Scientist: An arginine juts from a helix in the middle of this site, with both antibody chains around it. The target is a putative phage antitermination protein of the Q family, from Enterobacterales, possibly just one domain.

Target sequence: MLVDQAVGSLKRYDIDAYNIICLYYQHHISCRAIAKKMKQRPDYITAYLGRAEAYIAGRIHDKLEA

Starting antibody Fv: VH: QVQLVESGGGVVQPGRSLRLSCAASGFSFSGYNMHWVRQTPDRGLEWVAIIRSIRNRKFYADSVKGRFTISRDNYKNTLYLQMNSLRAEDTAVYFCARIPFFLGPDFTRGYWGQGTLVTVSS VL: DIQMTQSPSTLSASVGDRVTITCRASQSVYDFLAWYQQKPGKAPKLLIYKASSLQTGVPSRFSGSGSGTEFTLTISGLQPDDFVTYYCLQDLRYVTFGQGTKVEIK

Folding the sequences together gives this model.
């Protein structure tokens, strides 16, 4: 799956981004709850999730164009 | 081989409008957030607007809210900036940019056009 | 909006010097901070991302440190090509640049 490949590739570059993406999308855990698990503020998690989402979108589109 | 080429700059009077275009090539344009950034010798770099790849969400600097509109055409690989009610302080070189999202080496690169000059003077 | 304040605005130095540029944010930006270099007539070039990570192809004399509200760019052993302008950038909430620091030859 293109999304699974893109998410898997995050492990090499940013393990925290990978963990946040998985907790949010696979385990349906809110950003506030993720923040508690990681001892971080919610706005940090929300911003980091946005960073990870942008990576995934770019990675998927690059693979489709290749 | 990524290319961003701006066009549409020129000299206009205050209160008039201009539309800037940015032709993108060498990457999958629709997958990336795109920015307009402007620069003057005395104020340096100033971020103007972003249009996100996800749902085409748009955000603007306070200095241009209500006057400027960012948009994209993913079929034509083109980014636009509609600039209305132009003021003298809008005089700048306007860059089209893909500002990186800071993950992974290929996706952390920034790409910038050469810029197009907008001069607002009476 | 998050304000980014760079100091100094202008810095005079000689080839081989070690220099430090400071960037302060009006609120915590965590590690959502990048450093850019801009040569006259050219587009900005990324040097440091995530506050301290060196971009591929950037010489190791460049280093970044800090988190939260205070950040530094250090250039150890200035080279002739380094006498240009540097900007910090936050991307926690939209994007904000510092006003720039011009490094000039003494």
């Amino acid at each position: 799956m293109l999304v699974d490949q893109a998410v898997g590739s995050l492990k090499r570059y940013d393990i925290d981004a990978y963990n946040i993406i998985c907790l949010y999308y696979q385990h349906h855990i809110s950003c506030r709850a993720i923040a508690k698990k990681m001892k971080q503020r919610p706005d940090y998690i929300t911003a980091y999730l946005g960073r990870a989402e942008a990576y995934i979108a770019g990675r998927i589109h690059d693979k489709l164009e290749a | 081989q990524v290319q961003l080429v701006e066009s549409g700059g020129g000299v206009v009077q205050p209160g008039r409008s201009l539309r800037l275009s940015c032709a993108a090539s060498g990457f999958s344009f629709s997958g990336y957030n795109m920015h307009w950034v402007r620069q003057t010798p005395d104020r340096g770099l100033e971020w103007v607007a972003i249009i996100r790849s996800i749902r085409n969400r748009k955000f603007y600097a306070d200095s241009v809210k209500g006057r400027f509109t960012i948009s994209r055409d993913n079929y034509k690989n083109t980014l636009y900036l509609q600039m209305n009610s132009l003021r003298a302080e809008d005089t700048a070189v306007y860059f089209c940019a893909r500002i990186p999202f800071f993950l992974g080496p290929d996706f952390t690169r920034g790409y910038w056009g050469q810029g197009t000059l907008v001069t607002v003077s009476s | 909006d998050i304000q980014m304040t760079q100091s100094p605005s202008t810095l005079s130095a000689s080839v081989g010097d070690r220099v430090t540029i400071t960037c302060r944010a009006s609120q915590s930006v965590y590690d959502f901070l990048a450093w850019y270099q801009q040569k006259p007539g050219k587009a900005p070039k990324l040097l440091i991302y995530k506050a301290s990570s060196l971009q591929t192809g950037v010489p190791s004399r460049f280093s970044g440190s800090g988190s939260g509200t205070e950040f530094t760019l250090t250039i150890s052993g200035l080279q002739p090509d380094d006498f240009v302008t540097y900007y910090c950038l936050q991307d926690l909430r939209y994007v904000t640049f510092g006003q720039g620091t011009k490094v000039e030859i003494k």

Colleague: Every structure and binding outcome here is a computed estimate, with nothing measured. Numbering is sequential along each chain. H: and L: mark the heavy and light chains, and unprefixed residues are the target's.

Scientist: Round one makes H:Ile54Tyr, H:Leu103Phe, L:Tyr30Phe and L:Asp31Thr. H:Ile54 rests on Glu53, and H:Leu103, in CDR-H3, nestles among Leu10, Asp14, Ala17, Arg51, Ala52 and Tyr55. L:Tyr30 hydrogen-bonds to Arg41 and Asp43, while L:Asp31 grazes Arg51. Which way would binding move?

Colleague: Sharply downward, the prediction says, with no reliable pose. Crowding around H:103 or losing the tyrosine hydroxyl could contribute, but the four mutations can't be separated.

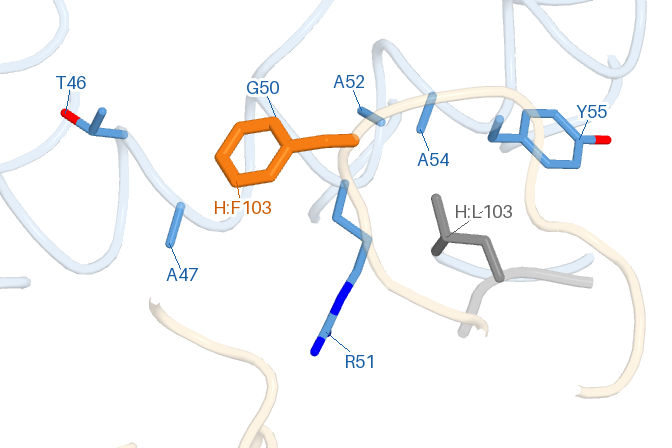
H:Leu103Phe overlaid on the parent's pose near Arg51, Ala52 and Tyr55, with the old side chain gray, the new one orange and target residues blue. In every panel, a dashed line is a polar contact in that particular model; a bond that most other predictions lack is treated as absent in the text.

Scientist: Give me a call on H:Ile54Val, beside Glu53, with H:Asp106Gly, whose aspartate has no steady contact. Keep, cut or indifferent?

Colleague: Indifferent; predicted binding is about level, so the parent stays. The valine only brushes Ala57, and the glycine makes no lasting contact. Neither old side chain seems essential.

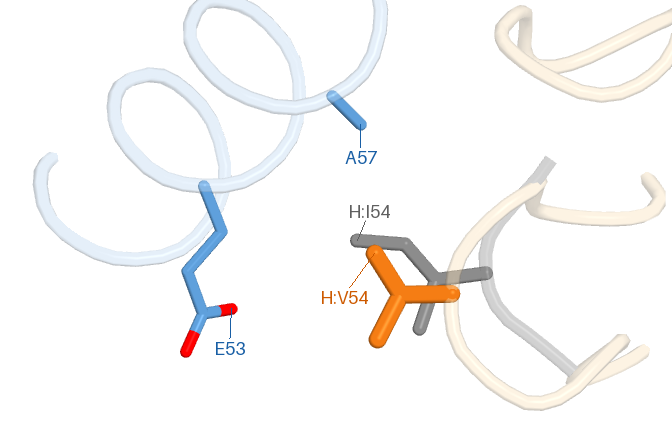
H:Ile54Val with Glu53 and Ala57.

Scientist: Next, H:Asp106Gly joins H:Asn33Asp, H:Ser53Ala and H:Phe107Tyr. H:Asn33 grazes Ala54, H:Ser53 grazes Ala57, and H:Phe107 lies against Tyr55, Gly58 and Arg59. Up, down or flat?

Colleague: Up in the prediction, and all four carry forward. H:Asp33 and H:Ala53 still touch only lightly, and H:Tyr107 just brushes Tyr13. However, backbone hydrogen bonds appear from H:Gly106 to Tyr13 and from H:Phe102 to Arg51, and H:Arg52 bonds to Gly50's backbone. The loop may settle better, though no single mutation earns the credit.

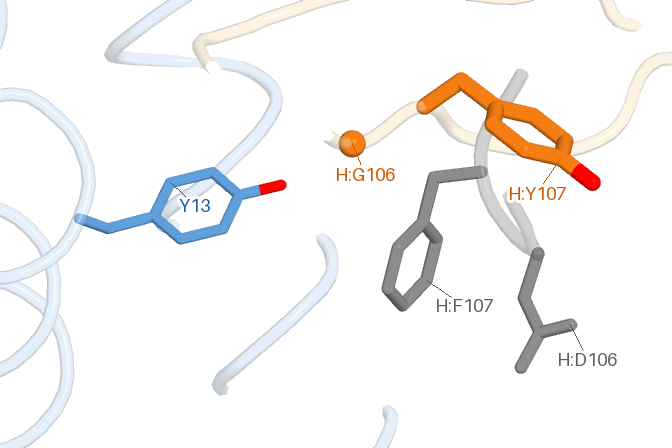
H:Phe107Tyr and H:Asp106Gly near Tyr13, with the old binder overlaid on the new pose.

Scientist: Suppose this parent acquires H:Pro100Gln and H:Leu103Gly. The proline has no steady contact; the leucine touches Asp14, Ala17, Tyr48, Arg51 and Tyr55. Where does binding go?

Colleague: Downward, by the model. The pose shifts, the glycine only skims Tyr13, and the glutamine finds no partner. Emptying the leucine's pocket probably costs packing, and replacing proline may loosen the loop.

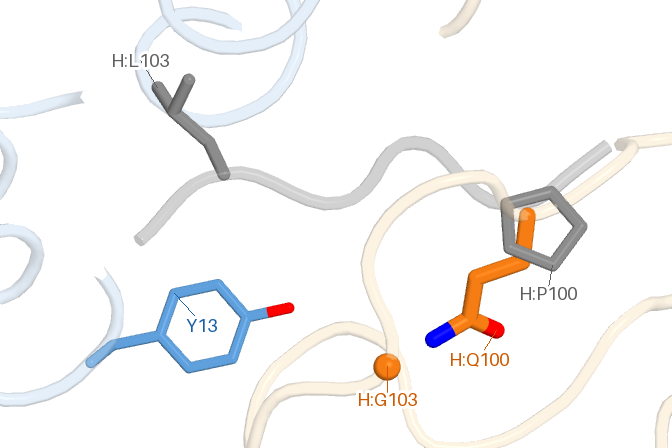
H:Leu103Gly and H:Pro100Gln near Tyr13, with the old binder overlaid on the new pose.

Scientist: What's your call on H:Ile54Val with H:Phe101Ile? H:Ile54 now meets Glu53 and Ala57, and H:Phe101 leans on Arg51 and Ala54.

Colleague: Indifferent; computed binding barely moves, and neither is adopted. The valine keeps Glu53, and H:Ile101 keeps both partners, suggesting that this patch needs no aromatic ring.

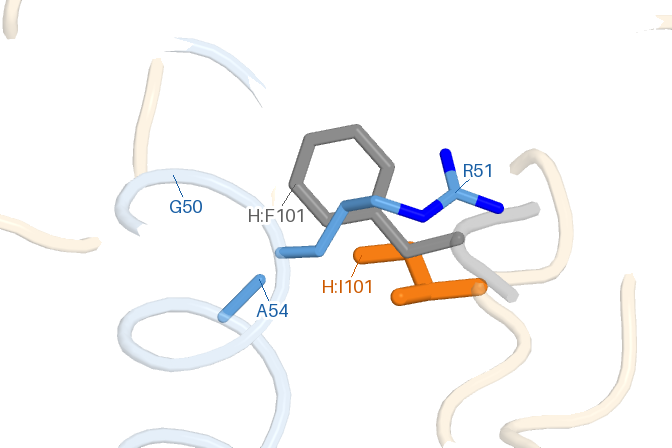
H:Phe101Ile beside Gly50, Arg51 and Ala54.

Scientist: Then H:Phe101Trp, over Arg51 and Ala54, with L:Tyr30Asp, where the tyrosine contacts Arg41, Asp43 and Tyr44. Up, down or flat?

Colleague: Far down in the prediction, without a dependable pose. Tryptophan may be too bulky against the helix, and aspartate would replace a packing ring with a negative charge near Asp43.

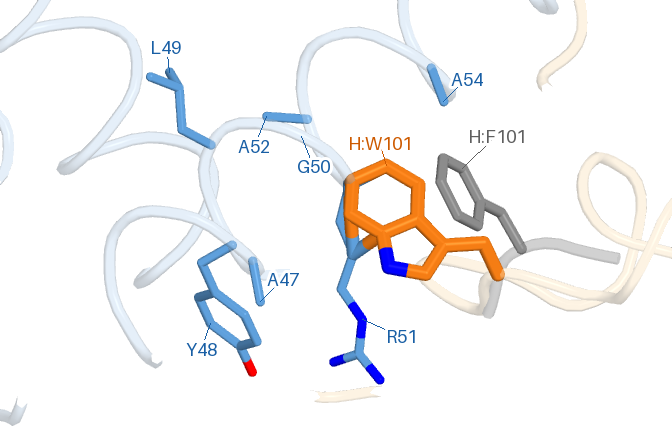
H:Phe101Trp near Ala47, Gly50, Arg51 and Ala54.

Scientist: Imagine H:Gly31Glu with L:Asp91Glu. The glycine skims Ala57, Gly58 and His61, and the aspartate forms a salt bridge with Arg51. Which direction?

Colleague: Steeply downward, most likely; the model can't place the antibody convincingly. There may be no room for a side chain at H:31, and the longer acid at L:91 could misalign the bridge despite keeping its charge.

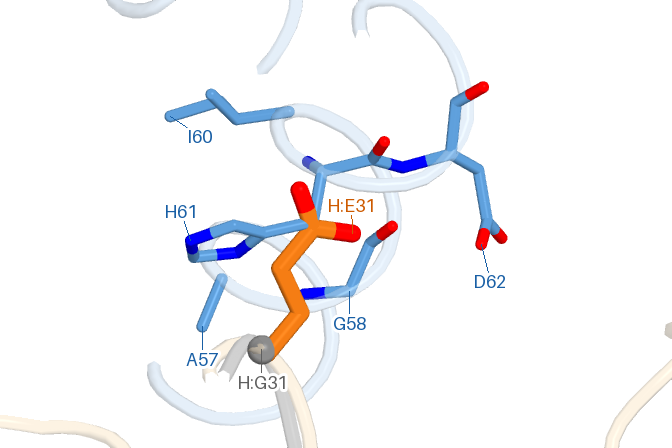
H:Gly31Glu overlaid on the parent's pose near Ala57, Gly58 and His61.

Scientist: Keep or cut H:Ile54Val, by Glu53 and Ala57, paired with H:Ile99Leu, which has no steady contact beforehand?

Colleague: Keep both; predicted binding improves. The valine holds Glu53 and the leucine stays off the target, but H:Tyr107 now packs against Tyr55 and hydrogen-bonds to Asp62, and H:Tyr32 meets Gly58. Since the valine's earlier pairings were flat, H:Leu99 may help indirectly by repositioning CDR-H3.

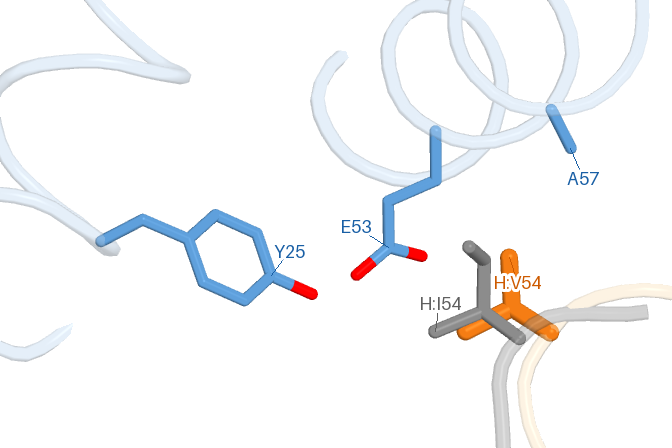
H:Ile54Val with Tyr25, Glu53 and Ala57.

Scientist: Now H:Leu103Phe, in the pocket between Leu10 and Tyr55, with L:Asp91Ser, at the bridge to Arg51. Up, down or flat?

Colleague: Well down, as computed. The phenylalanine keeps the leucine's partners and adds Tyr13, but the serine loses Arg51, and H:Tyr107 releases Asp62. Leaving the enclosed arginine without its countercharge is a plausible cause.

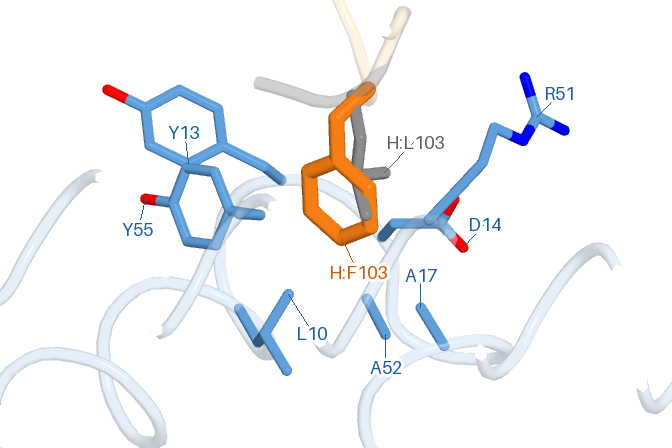
H:Leu103Phe among Leu10, Tyr13, Asp14, Ala17, Arg51, Ala52 and Tyr55.

Scientist: What if the present parent takes H:Pro100Gln and H:Leu103Gly? The proline still lacks a partner, and the leucine still fills that pocket.

Colleague: Binding is expected to fall. Neither new residue holds the target, and H:Val54 and H:Phe101 lose their packing too. A salt bridge from L:Lys50 to Asp14 appears, but apparently can't compensate.

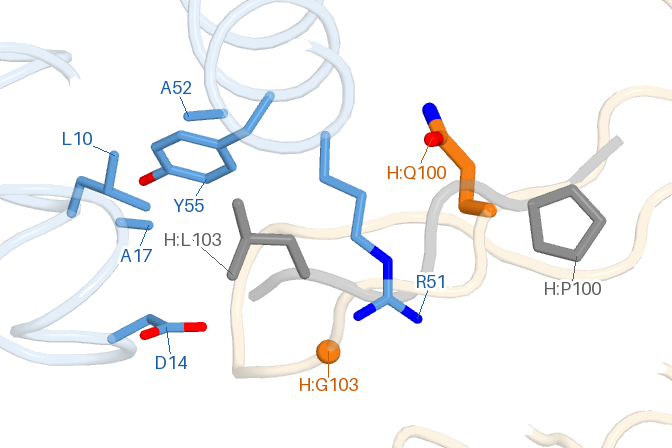
H:Leu103Gly and H:Pro100Gln, with Leu10, Asp14, Ala17, Arg51 and Tyr55.

Scientist: Your call on H:Tyr107Ala with L:Tyr30Trp? H:Tyr107 holds Tyr55 and Asp62, while L:Tyr30 lies against Arg41 and Tyr44 and hydrogen-bonds to Asp43.

Colleague: Cut; modelled binding is much worse. The alanine loses both partners, and the tryptophan keeps Arg41 and Tyr44 but drops Asp43. Each tyrosine offered a ring plus a bond to an acid, so either loss could matter.

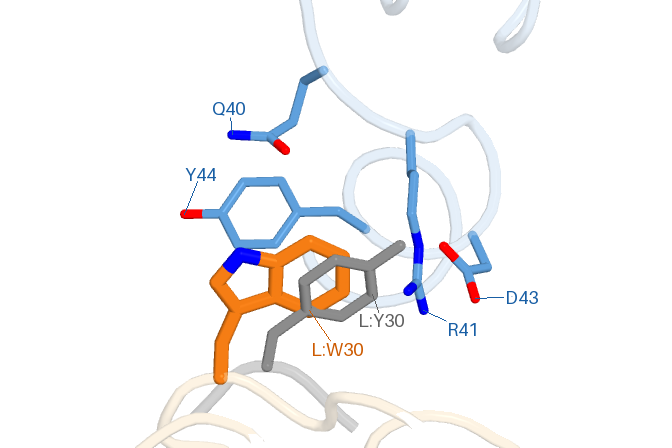
L:Tyr30Trp beside Gln40, Arg41, Asp43 and Tyr44.

Scientist: H:Asp33Asn and H:Val54Ile restore two starting residues. The aspartate grazes Ala54, and the valine rests on Glu53. Up, down or flat?

Colleague: Down heavily in the prediction. Their own contacts are unchanged and don't explain it. Elsewhere, H:Arg52 loses its bond to Gly50, and H:Tyr107 lets go of Tyr55 and Asp62. Perhaps H:Asp33 helps organize neighboring side chains, but it isn't tested alone.

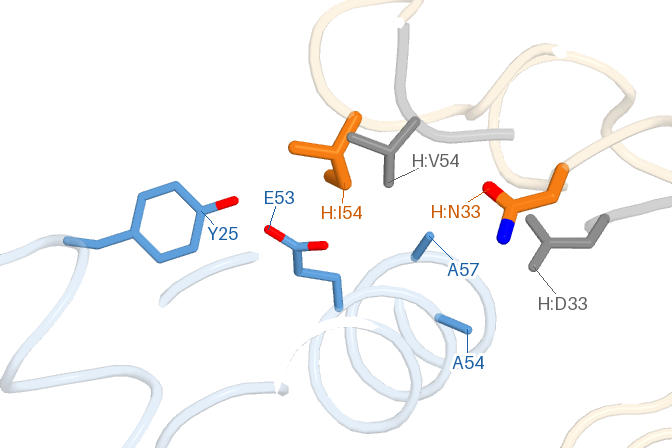
H:Val54Ile and H:Asp33Asn near Glu53, Ala54 and Ala57.

Scientist: Suppose we have H:Pro105Ala and L:Lys50Gln. The proline sits against Tyr13, and the lysine lies near the similarly charged Arg51. Which way?

Colleague: Downward, the model suggests. The alanine makes a backbone hydrogen bond with Tyr13, and the glutamine grazes Arg51, but H:Tyr107 loses both partners. Any relief from repulsion may be outweighed by losing proline's packing and stiffness.

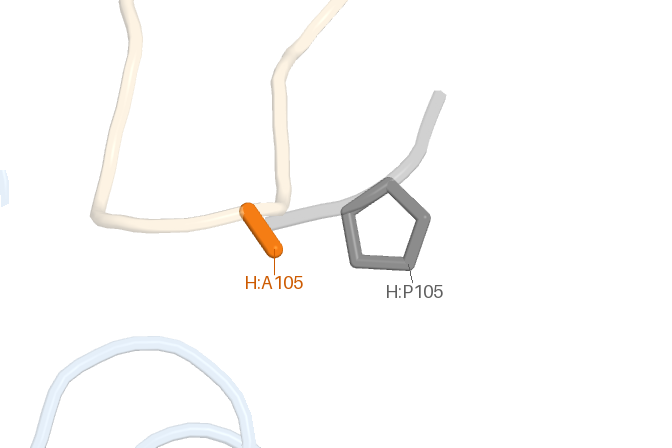
H:Pro105Ala with the old binder overlaid on the new pose, and no target residue near enough to draw.

Scientist: Keep or cut H:Phe27Arg, H:Val54Lys, H:Leu103Tyr and L:Asp31Trp? H:Phe27 brushes Glu65, H:Val54 meets Glu53, H:Leu103 occupies its pocket, and L:Asp31 has no steady contact.

Colleague: Cut; predicted binding is far worse, and no credible pose emerges. Putting positive charges near the glutamates doesn't rescue the set. Tyrosine might overfill the pocket, though any of the four could be responsible.

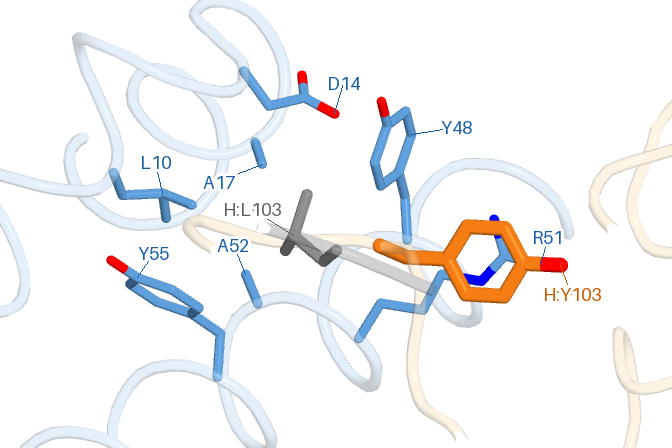
H:Leu103Tyr overlaid on the parent's pose among Leu10, Asp14, Tyr48, Arg51 and Tyr55.

Scientist: Next come H:Ser30Asp, H:Asp33Ala, H:Pro105Met and H:Tyr107His. The serine hydrogen-bonds to His61, the aspartate grazes Ala54, the proline meets Tyr13, and the tyrosine holds Tyr55 and Asp62. Up, down or flat?

Colleague: Far down, as modelled, with no trustworthy placement. Disturbing CDR-H1 and CDR-H3 together may remove too much support, but I can't single out a cause.

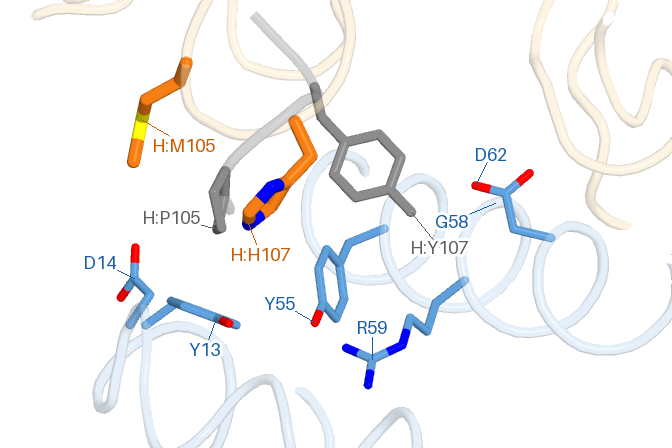
H:Tyr107His and H:Pro105Met overlaid on the parent's pose near Tyr13, Tyr55 and Asp62.

Scientist: What if the parent gains H:Phe101Pro, H:Leu103Phe, H:Arg109Lys and L:Asp91Ser? H:Phe101 packs against Ala54 and Tyr55, H:Leu103 fills the pocket, H:Arg109 has no steady contact, and L:Asp91 pairs with Arg51.

Colleague: Expected binding drops a long way. The proline only skims Arg51 and Ala54, and the other three hold nothing steadily. Proline may bend the loop away from the pocket, compounding the lost salt bridge.

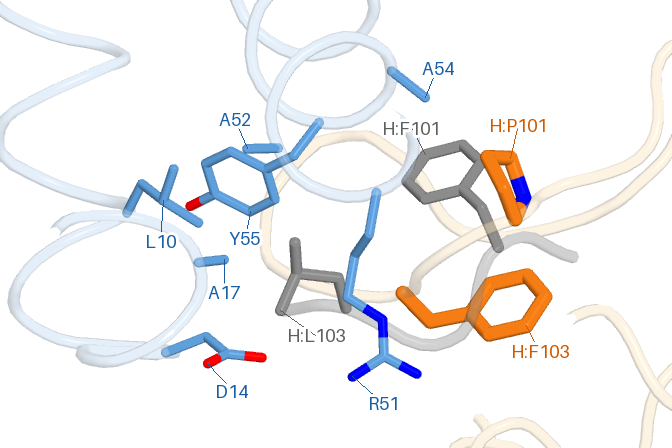
H:Leu103Phe and H:Phe101Pro, with Leu10, Asp14, Arg51, Ala54 and Tyr55.

Scientist: And your call on H:Arg52Tyr with L:Asp91Tyr? H:Arg52 bonds to Gly50's backbone and forms a salt bridge with Glu53, while L:Asp91 forms one with Arg51.

Colleague: Cut; the prediction is much poorer and yields no settled pose. Two complementary charges give way to bulky neutral rings, probably costing both pairing and fit.

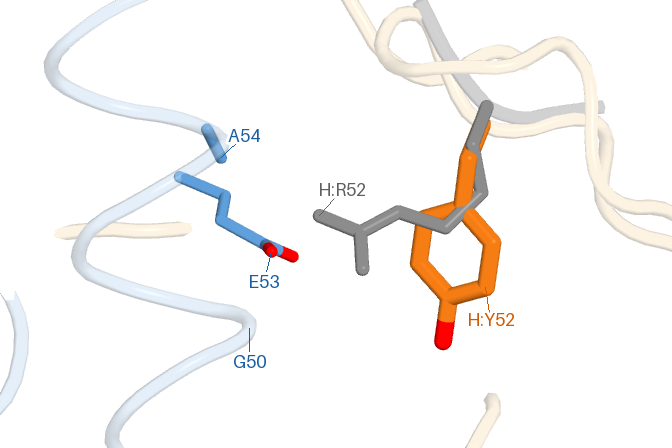
H:Arg52Tyr overlaid on the parent's pose near Gly50, Glu53 and Ala54.

Scientist: Take H:Gly26Ser with H:Phe101Ile. The glycine has no steady contact, and the phenylalanine lies on Ala54 and Tyr55. Up, down or flat?

Colleague: Up in the prediction, so both carry forward. The serine stays off the target, but nearby H:Ser28 gains a hydrogen bond to Asp62. H:Ile101 packs against Arg51 and Ala54, and the backbones of H:Phe102 and H:Leu103 bond to Arg51 and Tyr13, although H:Tyr107 loses its partners. H:Phe101Ile was flat in another pairing, so the serine or the changed background may matter.

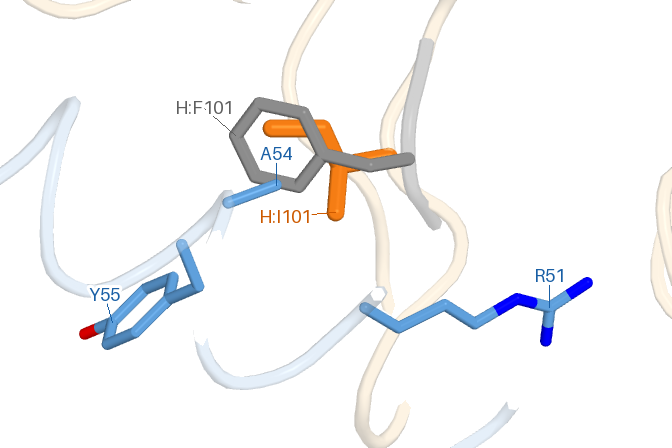
H:Phe101Ile beside Arg51, Ala54 and Tyr55.

Scientist: Which design comes out best overall?

Colleague: That one, with H:Gly26Ser, H:Asn33Asp, H:Ser53Ala, H:Ile54Val, H:Ile99Leu, H:Phe101Ile, H:Asp106Gly and H:Phe107Tyr. Its predicted binding is far better than the starting antibody's, though confidence in the interface is only moderate.

Final sequence: VH: QVQLVESGGGVVQPGRSLRLSCAASSFSFSGYDMHWVRQTPDRGLEWVAIIRAVRNRKFYADSVKGRFTISRDNYKNTLYLQMNSLRAEDTAVYFCARLPIFLGPGYTRGYWGQGTLVTVSS VL: DIQMTQSPSTLSASVGDRVTITCRASQSVYDFLAWYQQKPGKAPKLLIYKASSLQTGVPSRFSGSGSGTEFTLTISGLQPDDFVTYYCLQDLRYVTFGQGTKVEIK

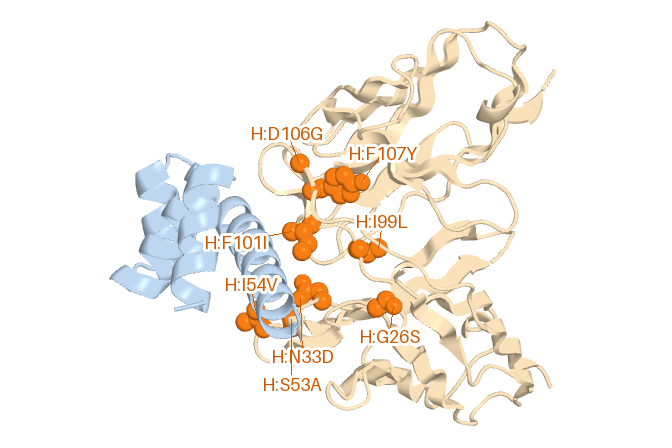
The whole final complex, with the target pale blue, the binder pale orange and side chains that differ from the start as orange spheres.

Scientist: So what does this target want from a binder?

Colleague: The predictions favor surrounding Arg51, with aspartate at L:91 for its charge and with H:Ile101, H:Leu103 and L:Phe32 packed around it. They favor leucine in the pocket by Ala17 and Tyr55, arginine at H:52 for Glu53 and Gly50, and tyrosine at L:30 for Arg41, Asp43 and Tyr44. CDR-H3 offers backbone hydrogen bonds to Tyr13, Asp14 and Arg51, with H:Pro105 resting on Tyr13. Farther along the helix, H:Gly31 lies close to Gly58, while polar H:Ser28 and H:Tyr32 between them serve His61, Asp62 and Glu65.

The models disfavor variants that replace either salt bridge partner, empty or enlarge H:103, swap L:Tyr30, add bulk at H:31 or H:101, or give up H:Asp33 or H:Tyr107. Those mutations always come in combinations, so each warning is an inference. The predicted gains come from modest substitutions around the main contacts.